# Antibody Fv design against RNA polymerase subunit omega

The target was DNA-directed RNA polymerase subunit omega from Lentisphaerota.

Target sequence: MNNSYLERAKQNIPDPQILSVVAAKRAKQLAAGGRPMVKCDSENLLDIALLEIAEGLLSYEFPDENETSAPAEEETAAEEE

Starting heavy (HC) and light (LC) chains, each numbered sequentially: VH: EVQLQQSGPELVKPGASVKMSCKASGYGSNSPLFHWVKQKPGQGLEWIGYIDIVTGKAKYNEKFKGKATLTSDKSSSTAYMELSSLTSEDSAVYYCARGPTLDYWGQGTLVTVSA VL: DIVMTQSPATLSVTPGDRVSLSCRASQSIDENLHWYRQKSHESPRLLIKYASELESGIPSRFSGSGSGSDFTLSINSVEPEDVGVYYCQNSYNNPYTFGSGTKLEIK

The predicted pose of the binder on its target:
């Protein structure tokens, strides 16, 4: 059940470090009384956050000294699943 | 609602390169991924790859490595695809698509490679 | 690459008919299967995501079922506007792959 949300979330945020940070931040917001943006059978706050990511409801930013004019990088060494 | 506007049609000669764009506007999806899909006339769909506009990192269908190069401009919410060493096999409509599950599609860019 | 096989290639129906379109993956892809319709001279449009989840704004006459390697798109009462080519698509791994399509036409 929870692995399905994770796999869907990876399709929206493929970088595992960014995915972890976004999910953890959202789970903290939910724990502090934030309202879920999805209907989720699980009461696990991380599962709710992962489903929100899978639905494209969360965004992420890097510290804004970075520019994106550089050419895209090749496929990572890790196999895409 | 997210809207994707693609650059206009291209008529090019074999061996040339072409660069097309896909600009996102509107509300709805926060997905950073811009996907590219090829469709030859009267044929099916073929996934080329995506670029993450936030990180600038791309993933490619191995079939298109060396043919397609994906870049982006985060500040303008625009993704680019360059096709190199064009042949008649590259004549197609090229779509950009966005969302976690390709919810939003651009109108397509027609590329015609003609001697 | 995961091969997506669609059948039938063409389906000719009368408005009001119930139809089913088949999509088979060459290996298990769990529920990572999505359905699109492409009308003539238009971009594809997402209908069903993750095998069975109806996309917002899509009529409820569309439904999807299946998991693993065998999937079905159903239209419980075909309308004339449903004419087009239907594609299934795998998002399980790189590369994403599409089926060859089922053309739906009205008699």
């Amino acid at each position: 059940m929870n692995n399905s949300y994770l796999e869907r979330a990876k399709q929206n945020i493929p970088d595992p470090q960014i995915l972890s940070v976004v999910a953890a931040k959202r789970a903290k917001q939910l724990a502090a009384g934030g309202r879920p943006m999805v209907k989720c059978d699980s009461e696990n706050l991380l599962d709710i956050a992962l489903l929100e990511i899978a639905e494209g409801l969360l965004s992420y930013e890097f510290p804004d000294e970075n520019e994106t004019s550089a050419p895209a990088e090749e496929e990572t060494a890790a196999e895409e699943e | 609602e997210v809207q994707l506007q693609q650059s206009g049609p291209e008529l090019v000669k074999p061996g040339a390169s072409v660069k097309m764009s896909c600009k996102a506007s509107g509300y709805g999806s926060n997905s950073p991924l811009f996907h590219w899909v090829k469709q030859k006339p009267g044929q099916g769909l073929e996934w080329i790859g995506y670029i993450d506009i936030v990180t600038g990192k791309a993933k490619y269908n191995e079939k298109f490595k060396g043919k397609a190069t994906l870049t982006s401009d985060k500040s303008s919410s625009t993704a680019y695809m360059e096709l190199s060493s064009l042949t008649s096999e590259d004549s197609a409509v090229y779509y950009c698509a966005r969302g976690p599950t390709l919810d939003y599609w651009g109108q397509g860019t027609l590329v015609t490679v003609s001697a | 690459d995961i091969v997506m096989t669609q059948s039938p290639a063409t389906l000719s129906v009368t408005p009001g008919d119930r139809v089913s379109l088949s999509c088979r993956a060459s290996q298990s892809i769990d529920e990572n299967l999505h359905w699109y319709r492409q009308k003539s001279h238009e971009s594809p449009r997402l209908l069903i995501k993750y095998a069975s989840e109806l996309e917002s704004g899509i009529p409820s006459r569309f439904s999807g079922s299946g998991s693993g390697s065998d999937f079905t798109l159903s239209i419980n009462s075909v309308e004339p506007e449903d004419v087009g080519v239907y594609y299934c698509q795998n998002s399980y791994n790189n590369p994403y792959t599409f089926g060859s399509g089922t053309k739906l036409e009205i008699k």

All structures and outcomes described here were computed, not measured.

1. The first candidate changed V to I at HC position 54 (CDR-H2) and P to T at HC position 100 (CDR-H3). V54 had rested against target Y60 and F62, and P100 against target N12, A54, E55 and G56. It was a poorer predicted binder than the start and gave no reliable pose. Losing the rigid proline may have loosened CDR-H3.

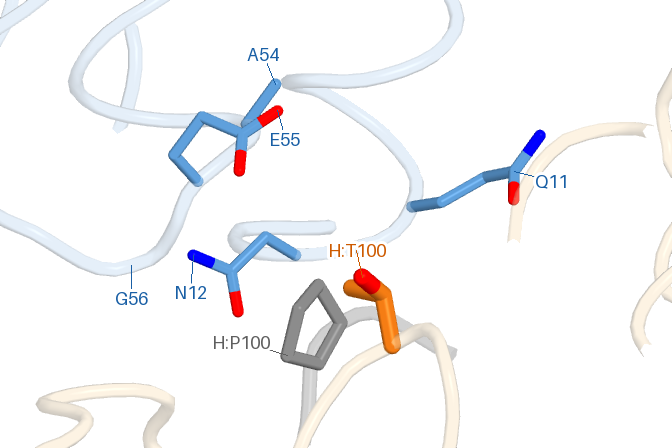
HC P to T at position 100 near target N12, A54, E55 and G56, with old side chains gray, new ones orange and target residues blue. Dashes in these pictures mark polar contacts in a single prediction; the text counts only contacts that most of the models share.

2. HC V to I at position 54 was paired instead with I to K at HC position 53, which had no stable contact. Predicted binding was essentially unchanged, and the start remained the current lead. In a shifted pose, I54 touched target I18 and Y60, apparently exchanging one hydrophobic contact for another, while K53 found no partner.

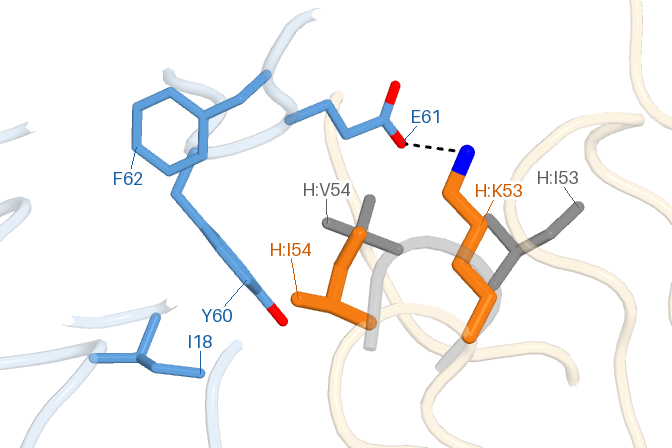
HC mutations at positions 53 and 54 with target I18, Y60, E61 and F62.

3. This candidate changed D to I at HC position 52 and, in CDR-L3, S to N at LC position 91 and N to Q at LC position 94. D52 had hydrogen-bonded to target Y60 and S91 to target Q11; N94 lacked a steady partner. A far poorer predicted binder resulted, with no dependable pose. Isoleucine cannot replace aspartate's hydrogen bond, and asparagine may have crowded Q11.

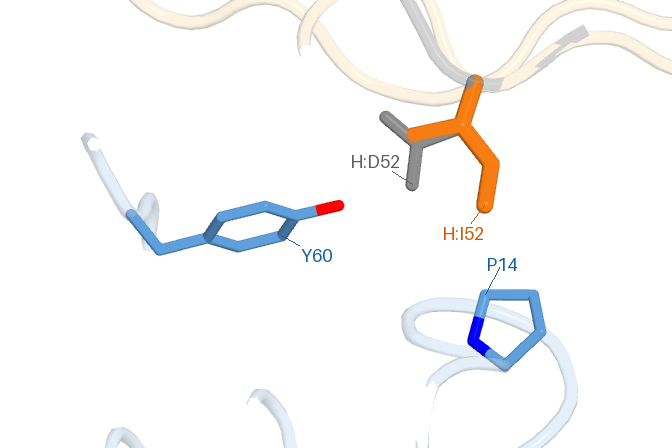
HC D to I at position 52, overlaid on the earlier pose, with target P14 and Y60.

4. The mutations were N to S at HC position 30 (CDR-H1), Y to T at LC position 50 (CDR-L2) and Y to F at LC position 92. N30 had bonded to the target L57 backbone and touched L58 and S59. Y50 had lain against target R8 and bonded to Q11, while Y92 had no lasting contact. The candidate was a much poorer predicted binder and could not be placed confidently. Shortening two contact residues probably cost both chains their grip.

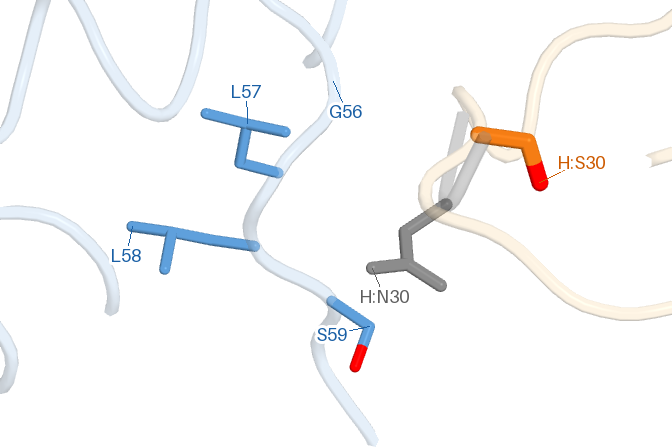
HC N to S at position 30, overlaid on the earlier pose, with target G56 to S59.

5. Y to V at HC position 50 and G to D at HC position 56 accompanied N to Q at LC position 93. Y50 had covered target P14, G56 had grazed target E73, and N93 had no regular partner. Predicted binding fell sharply, and the pose was uncertain. Aromatic rings stack well on proline, so removing one was a plausible cause.

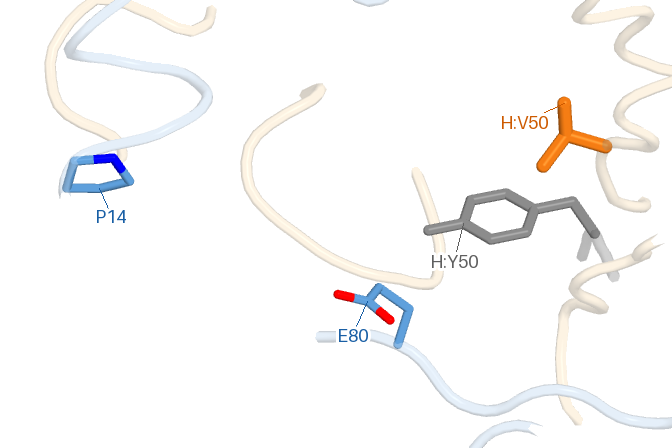
HC Y to V at position 50 with target P14 and E80.

6. V to I at HC position 54, the contact with target Y60 and F62, returned alongside P to T at LC position 95, a CDR-L3 residue without stable contacts. This was a far better predicted binder and became the current lead. I54 touched Y60, and T95 stayed unengaged, but the pose moved. LC E31 gained a salt bridge to target R8, LC S91 a backbone bond to Q11, and LC Y92 contact with E7. The HC P100 contact with N12 and LC Y50 bond to Q11 disappeared. Since I54 had brought no gain in earlier pairings, replacing the proline may have let CDR-L3 settle against the target helix.

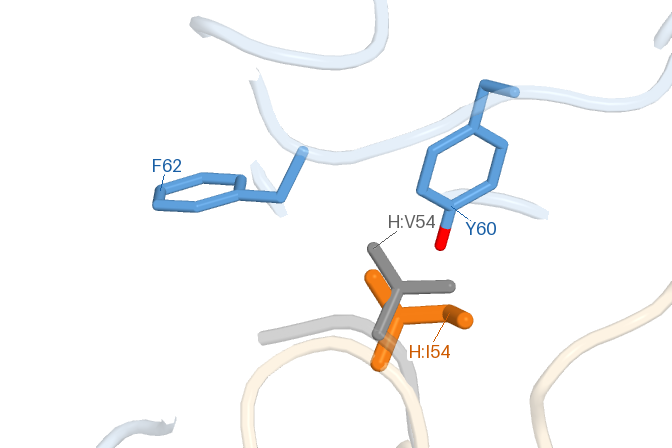
HC V to I at position 54 with target Y60 and F62.

7. Next came S to G at HC position 29, I to K at HC position 53 and E to L at LC position 55. Only S29 had touched the target, lightly at G56. The candidate was a better predicted binder, and all three mutations were kept. None added a direct contact, but HC P100 regained target N12 and LC Y50 its bond to Q11, suggesting an indirect effect.

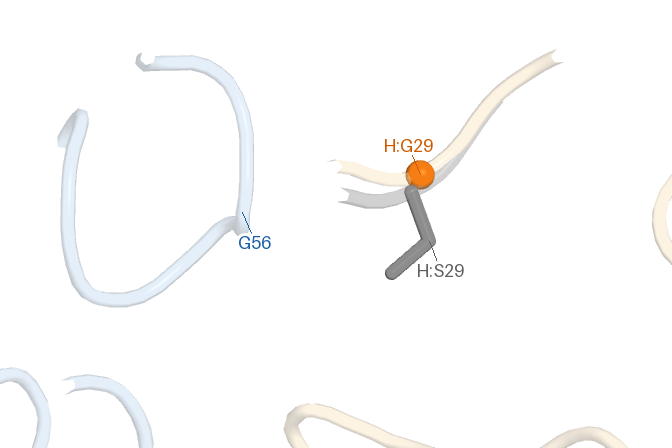
HC S to G at position 29 beside target G56.

8. S to N at HC position 31 was combined with Y to I at LC position 92 and N to S at LC position 94. The old residues had, respectively, bonded to target N12, leaned on E7 and bonded to the K10 backbone. It was a comparable predicted binder, and the current lead stood. N31 kept the bond and added packing on N12, perhaps offsetting the faint contacts left by I92 and S94.

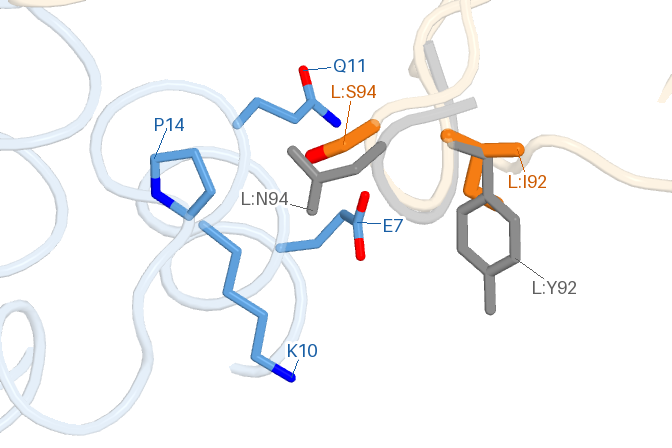
LC mutations at positions 92 and 94 with target E7, K10, Q11 and P14.

9. D to S at HC position 103 (CDR-H3) and S to D at LC position 52 (CDR-L2) altered two residues without steady target contacts. A better predicted binder emerged and became the current lead. Neither new residue engaged the target, so the contacts did not directly explain the gain. HC N30 now touched target G56, and HC S31 lay against N12 and bonded to its backbone, while HC P100 left N12.

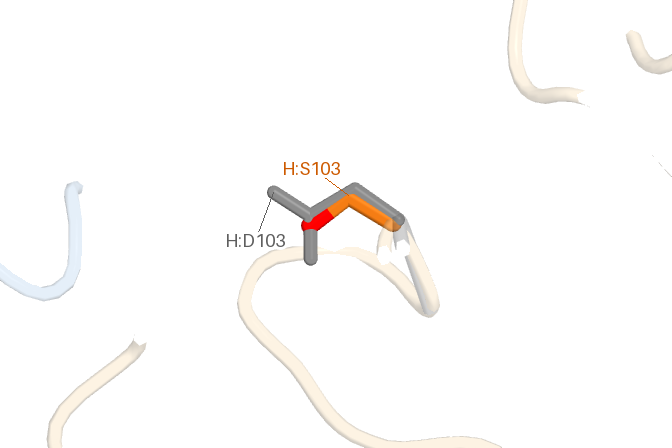
HC D to S at position 103, with the old binder overlaid on the new pose.

10. This candidate changed L to F at HC position 33, S to G at LC position 91 and N to H at LC position 94. L33 had touched target P14, S91 had bonded twice to Q11, and N94 had touched Q11 and bonded to the K10 backbone. It proved a far poorer predicted binder, without a trustworthy pose. Glycine lacks serine's hydroxyl, and the two new rings may have been too bulky.

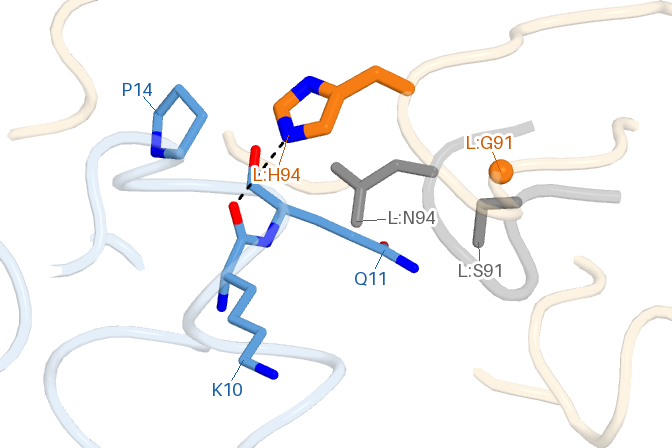
LC mutations at positions 91 and 94 with target K10, Q11 and P14.

11. T to G at HC position 55 and K to M at HC position 57 joined N to G at LC position 93. T55 had pressed on target D15, K57 had brushed it, and N93 had made a backbone bond to target E7. The result was a poorer predicted binder. G93 kept its bond, which needed no side chain, and M57 still brushed D15. G55 lost D15, and HC S31 lost N12, losses that a new backbone bond from HC N30 to N12 apparently did not offset.

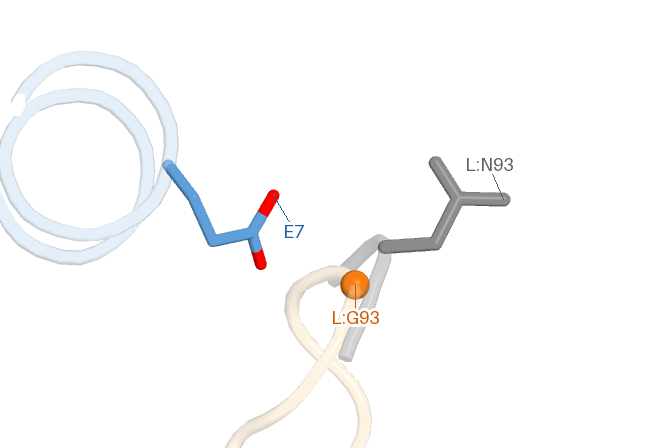
LC N to G at position 93 beside target E7.

12. In CDR-L1, the mutations were E to L at LC position 31 and N to Q at LC position 32. E31 had bonded to target S4 and formed a salt bridge with R8; N32 had bonded to Q11. The candidate was a much poorer predicted binder. Q32 kept its bond, but L31 made no stable contact, and LC Y92 and N93 lost target E7. Removing the charge opposite R8 was the likelier cause.

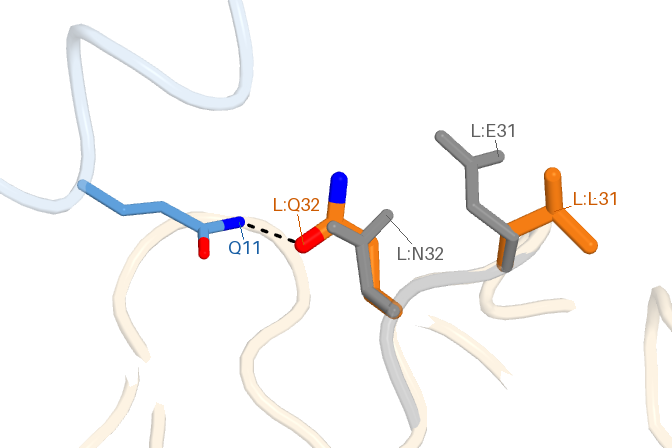
LC mutations at positions 31 and 32 near target Q11, with the old binder overlaid on the new pose.

13. G to L at HC position 29 came with Y to Q at LC position 96. G29 had skimmed target N12 and G56, and Y96 had skimmed Q11. This was a poorer predicted binder. Neither replacement held a contact, the pose shifted, HC S31 lost N12, and LC Y50 lost its Q11 bond. The old residues may have supported their neighbors' positioning.

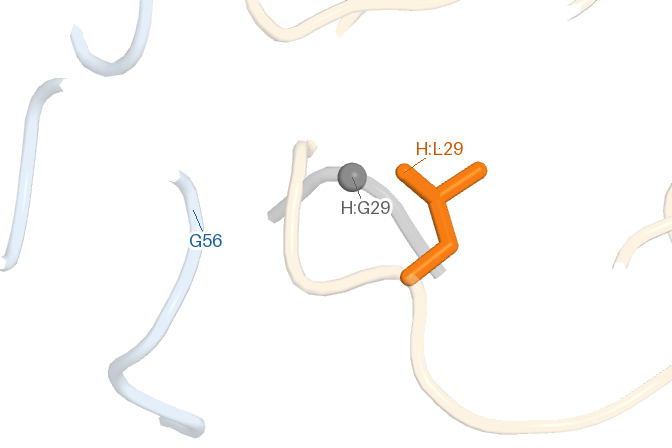
HC G to L at position 29 beside target G56.

14. G to R at HC position 99 (CDR-H3) was tested with Y to L at LC position 50. G99 had grazed target N12, while Y50 had engaged R8 and Q11. Predicted binding declined. R99 bonded to Q11 and N12, but L50 only brushed R8 and E55. The pose moved, costing contacts with target R8, E55 and L58, which seemingly outweighed the new bonds.

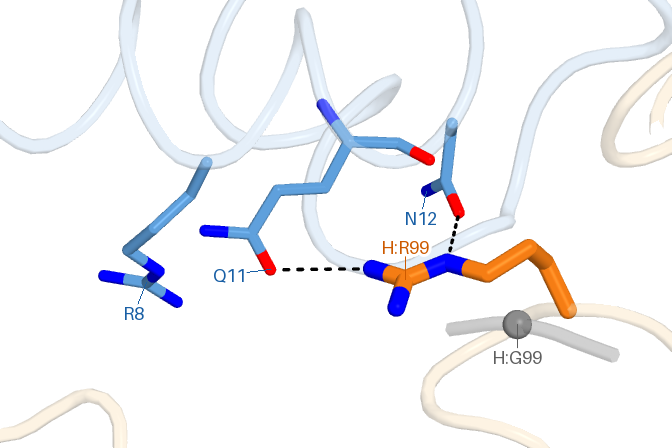
HC G to R at position 99 with target R8, Q11 and N12.

15. Two LC tyrosines were replaced: Y to A at position 50, which had engaged target R8 and Q11, and Y to T at position 92, which had touched E7. The outcome was a far poorer predicted binder. Both new residues made only glancing contact, and LC E31 no longer packed against R8. Because candidate 8 had tolerated losing Y92, suspicion fell mainly on losing the ring and hydroxyl of Y50.

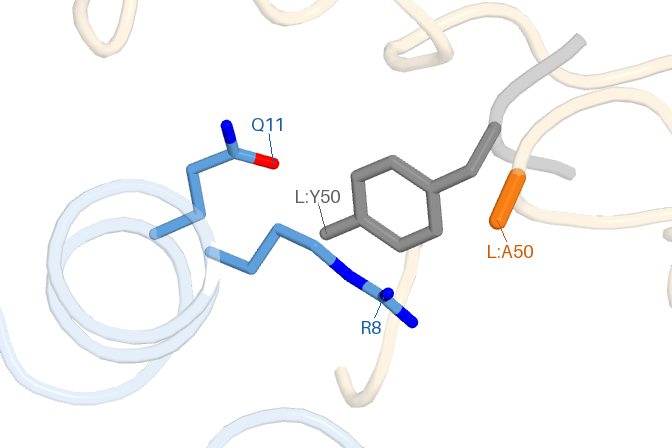
LC Y to A at position 50 with target R8 and Q11.

16. S to N at HC position 31 and K to N at HC position 53 accompanied N to T at LC position 94. In the current lead, S31 had bonded to the target N12 backbone, K53 had formed a salt bridge with E61, and N94 had bonded to the K10 backbone. It was a much poorer predicted binder. N31 still bonded to N12, but N53 was unengaged and T94 merely touched K10 and Q11. HC K74 took over E61, while contacts with target G56 and D15 vanished. The losses probably accumulated.

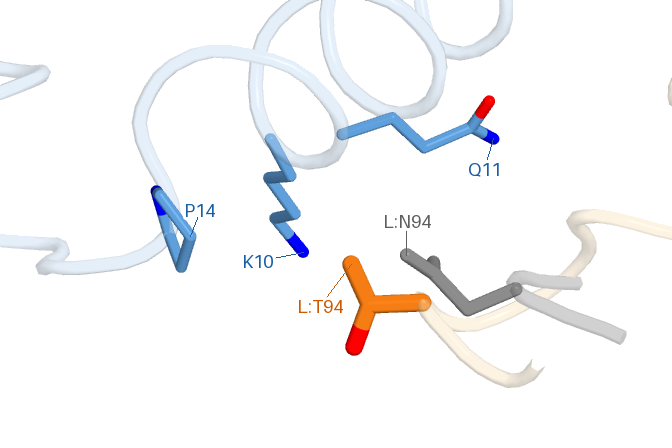
LC N to T at position 94 with target K10, Q11 and P14.

17. G to I at HC position 29, which had skimmed target N12 and G56, was paired with K to W at LC framework position 49, the salt-bridge partner of target E55. Predicted binding dropped steeply, with no reliable pose. Tryptophan removed a complementary charge, and isoleucine may have crowded CDR-H1.

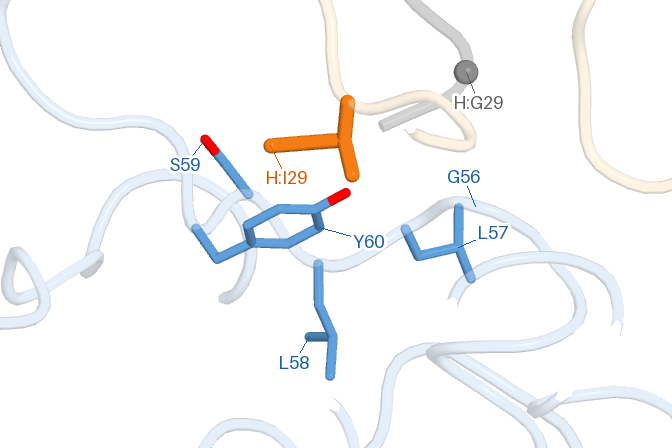
HC G to I at position 29, overlaid on the earlier pose, with target G56 to Y60.

18. The mutations were Y to L at HC position 50, which had covered target P14, and Y to D at LC position 50, which had engaged R8 and Q11. This candidate was a far poorer predicted binder, and its pose was uncertain. Even an acid near R8 apparently could not compensate for losing both rings.

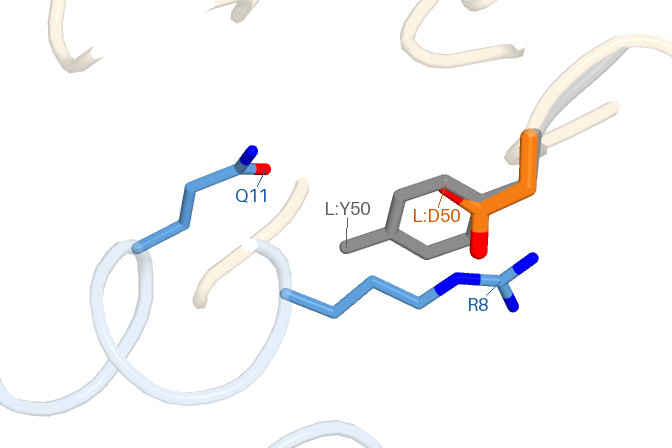
LC Y to D at position 50, overlaid on the earlier pose, with target R8 and Q11.

Candidate 9 was the best design overall, a far better predicted binder than the start, with a confidently modelled interface. It carried HC G29, K53, I54 and S103, and LC D52, L55 and T95.

Final sequences: VH: EVQLQQSGPELVKPGASVKMSCKASGYGGNSPLFHWVKQKPGQGLEWIGYIDKITGKAKYNEKFKGKATLTSDKSSSTAYMELSSLTSEDSAVYYCARGPTLSYWGQGTLVTVSA VL: DIVMTQSPATLSVTPGDRVSLSCRASQSIDENLHWYRQKSHESPRLLIKYADELLSGIPSRFSGSGSGSDFTLSINSVEPEDVGVYYCQNSYNNTYTFGSGTKLEIK

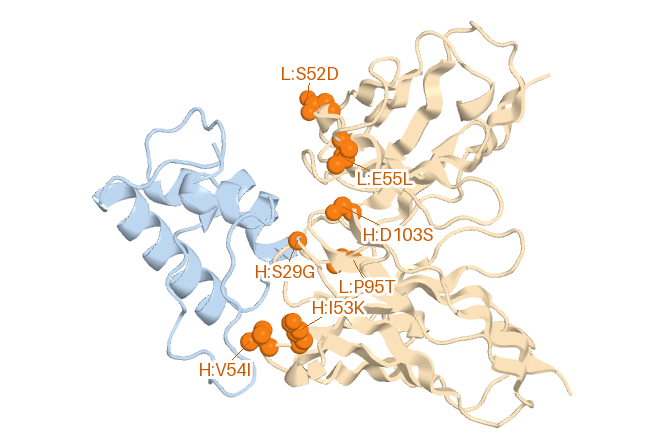
The final complex, with the target pale blue, the binder pale orange and the mutated side chains as orange spheres.

Against this target, the predictions favored charge and hydrogen-bond partners for its helices. Target R8 was met by acidic LC E31 and E53 and aromatic LC Y50, and target E55 by basic LC K49. Target Q11 drew hydrogen bonds from LC N32, Y50 and S91, while LC N93 and N94 bonded to E7 and K10. On the HC, small polar N30 and S31 suited the backbone of target G56 and N12. Hydrophobic surface from HC L33 and Y50 covered target P14, P32 covered Y60, I54 covered I18 and P100 lay against E55, while T55 met D15 and K53 paired with E61.

The predictions argued against replacing either Y50, removing the charge of LC E31 or K49, altering LC S91 or placing bulk at HC position 29, although each change was tested only alongside others. They favored preserving this contact network while varying the loop residues around it.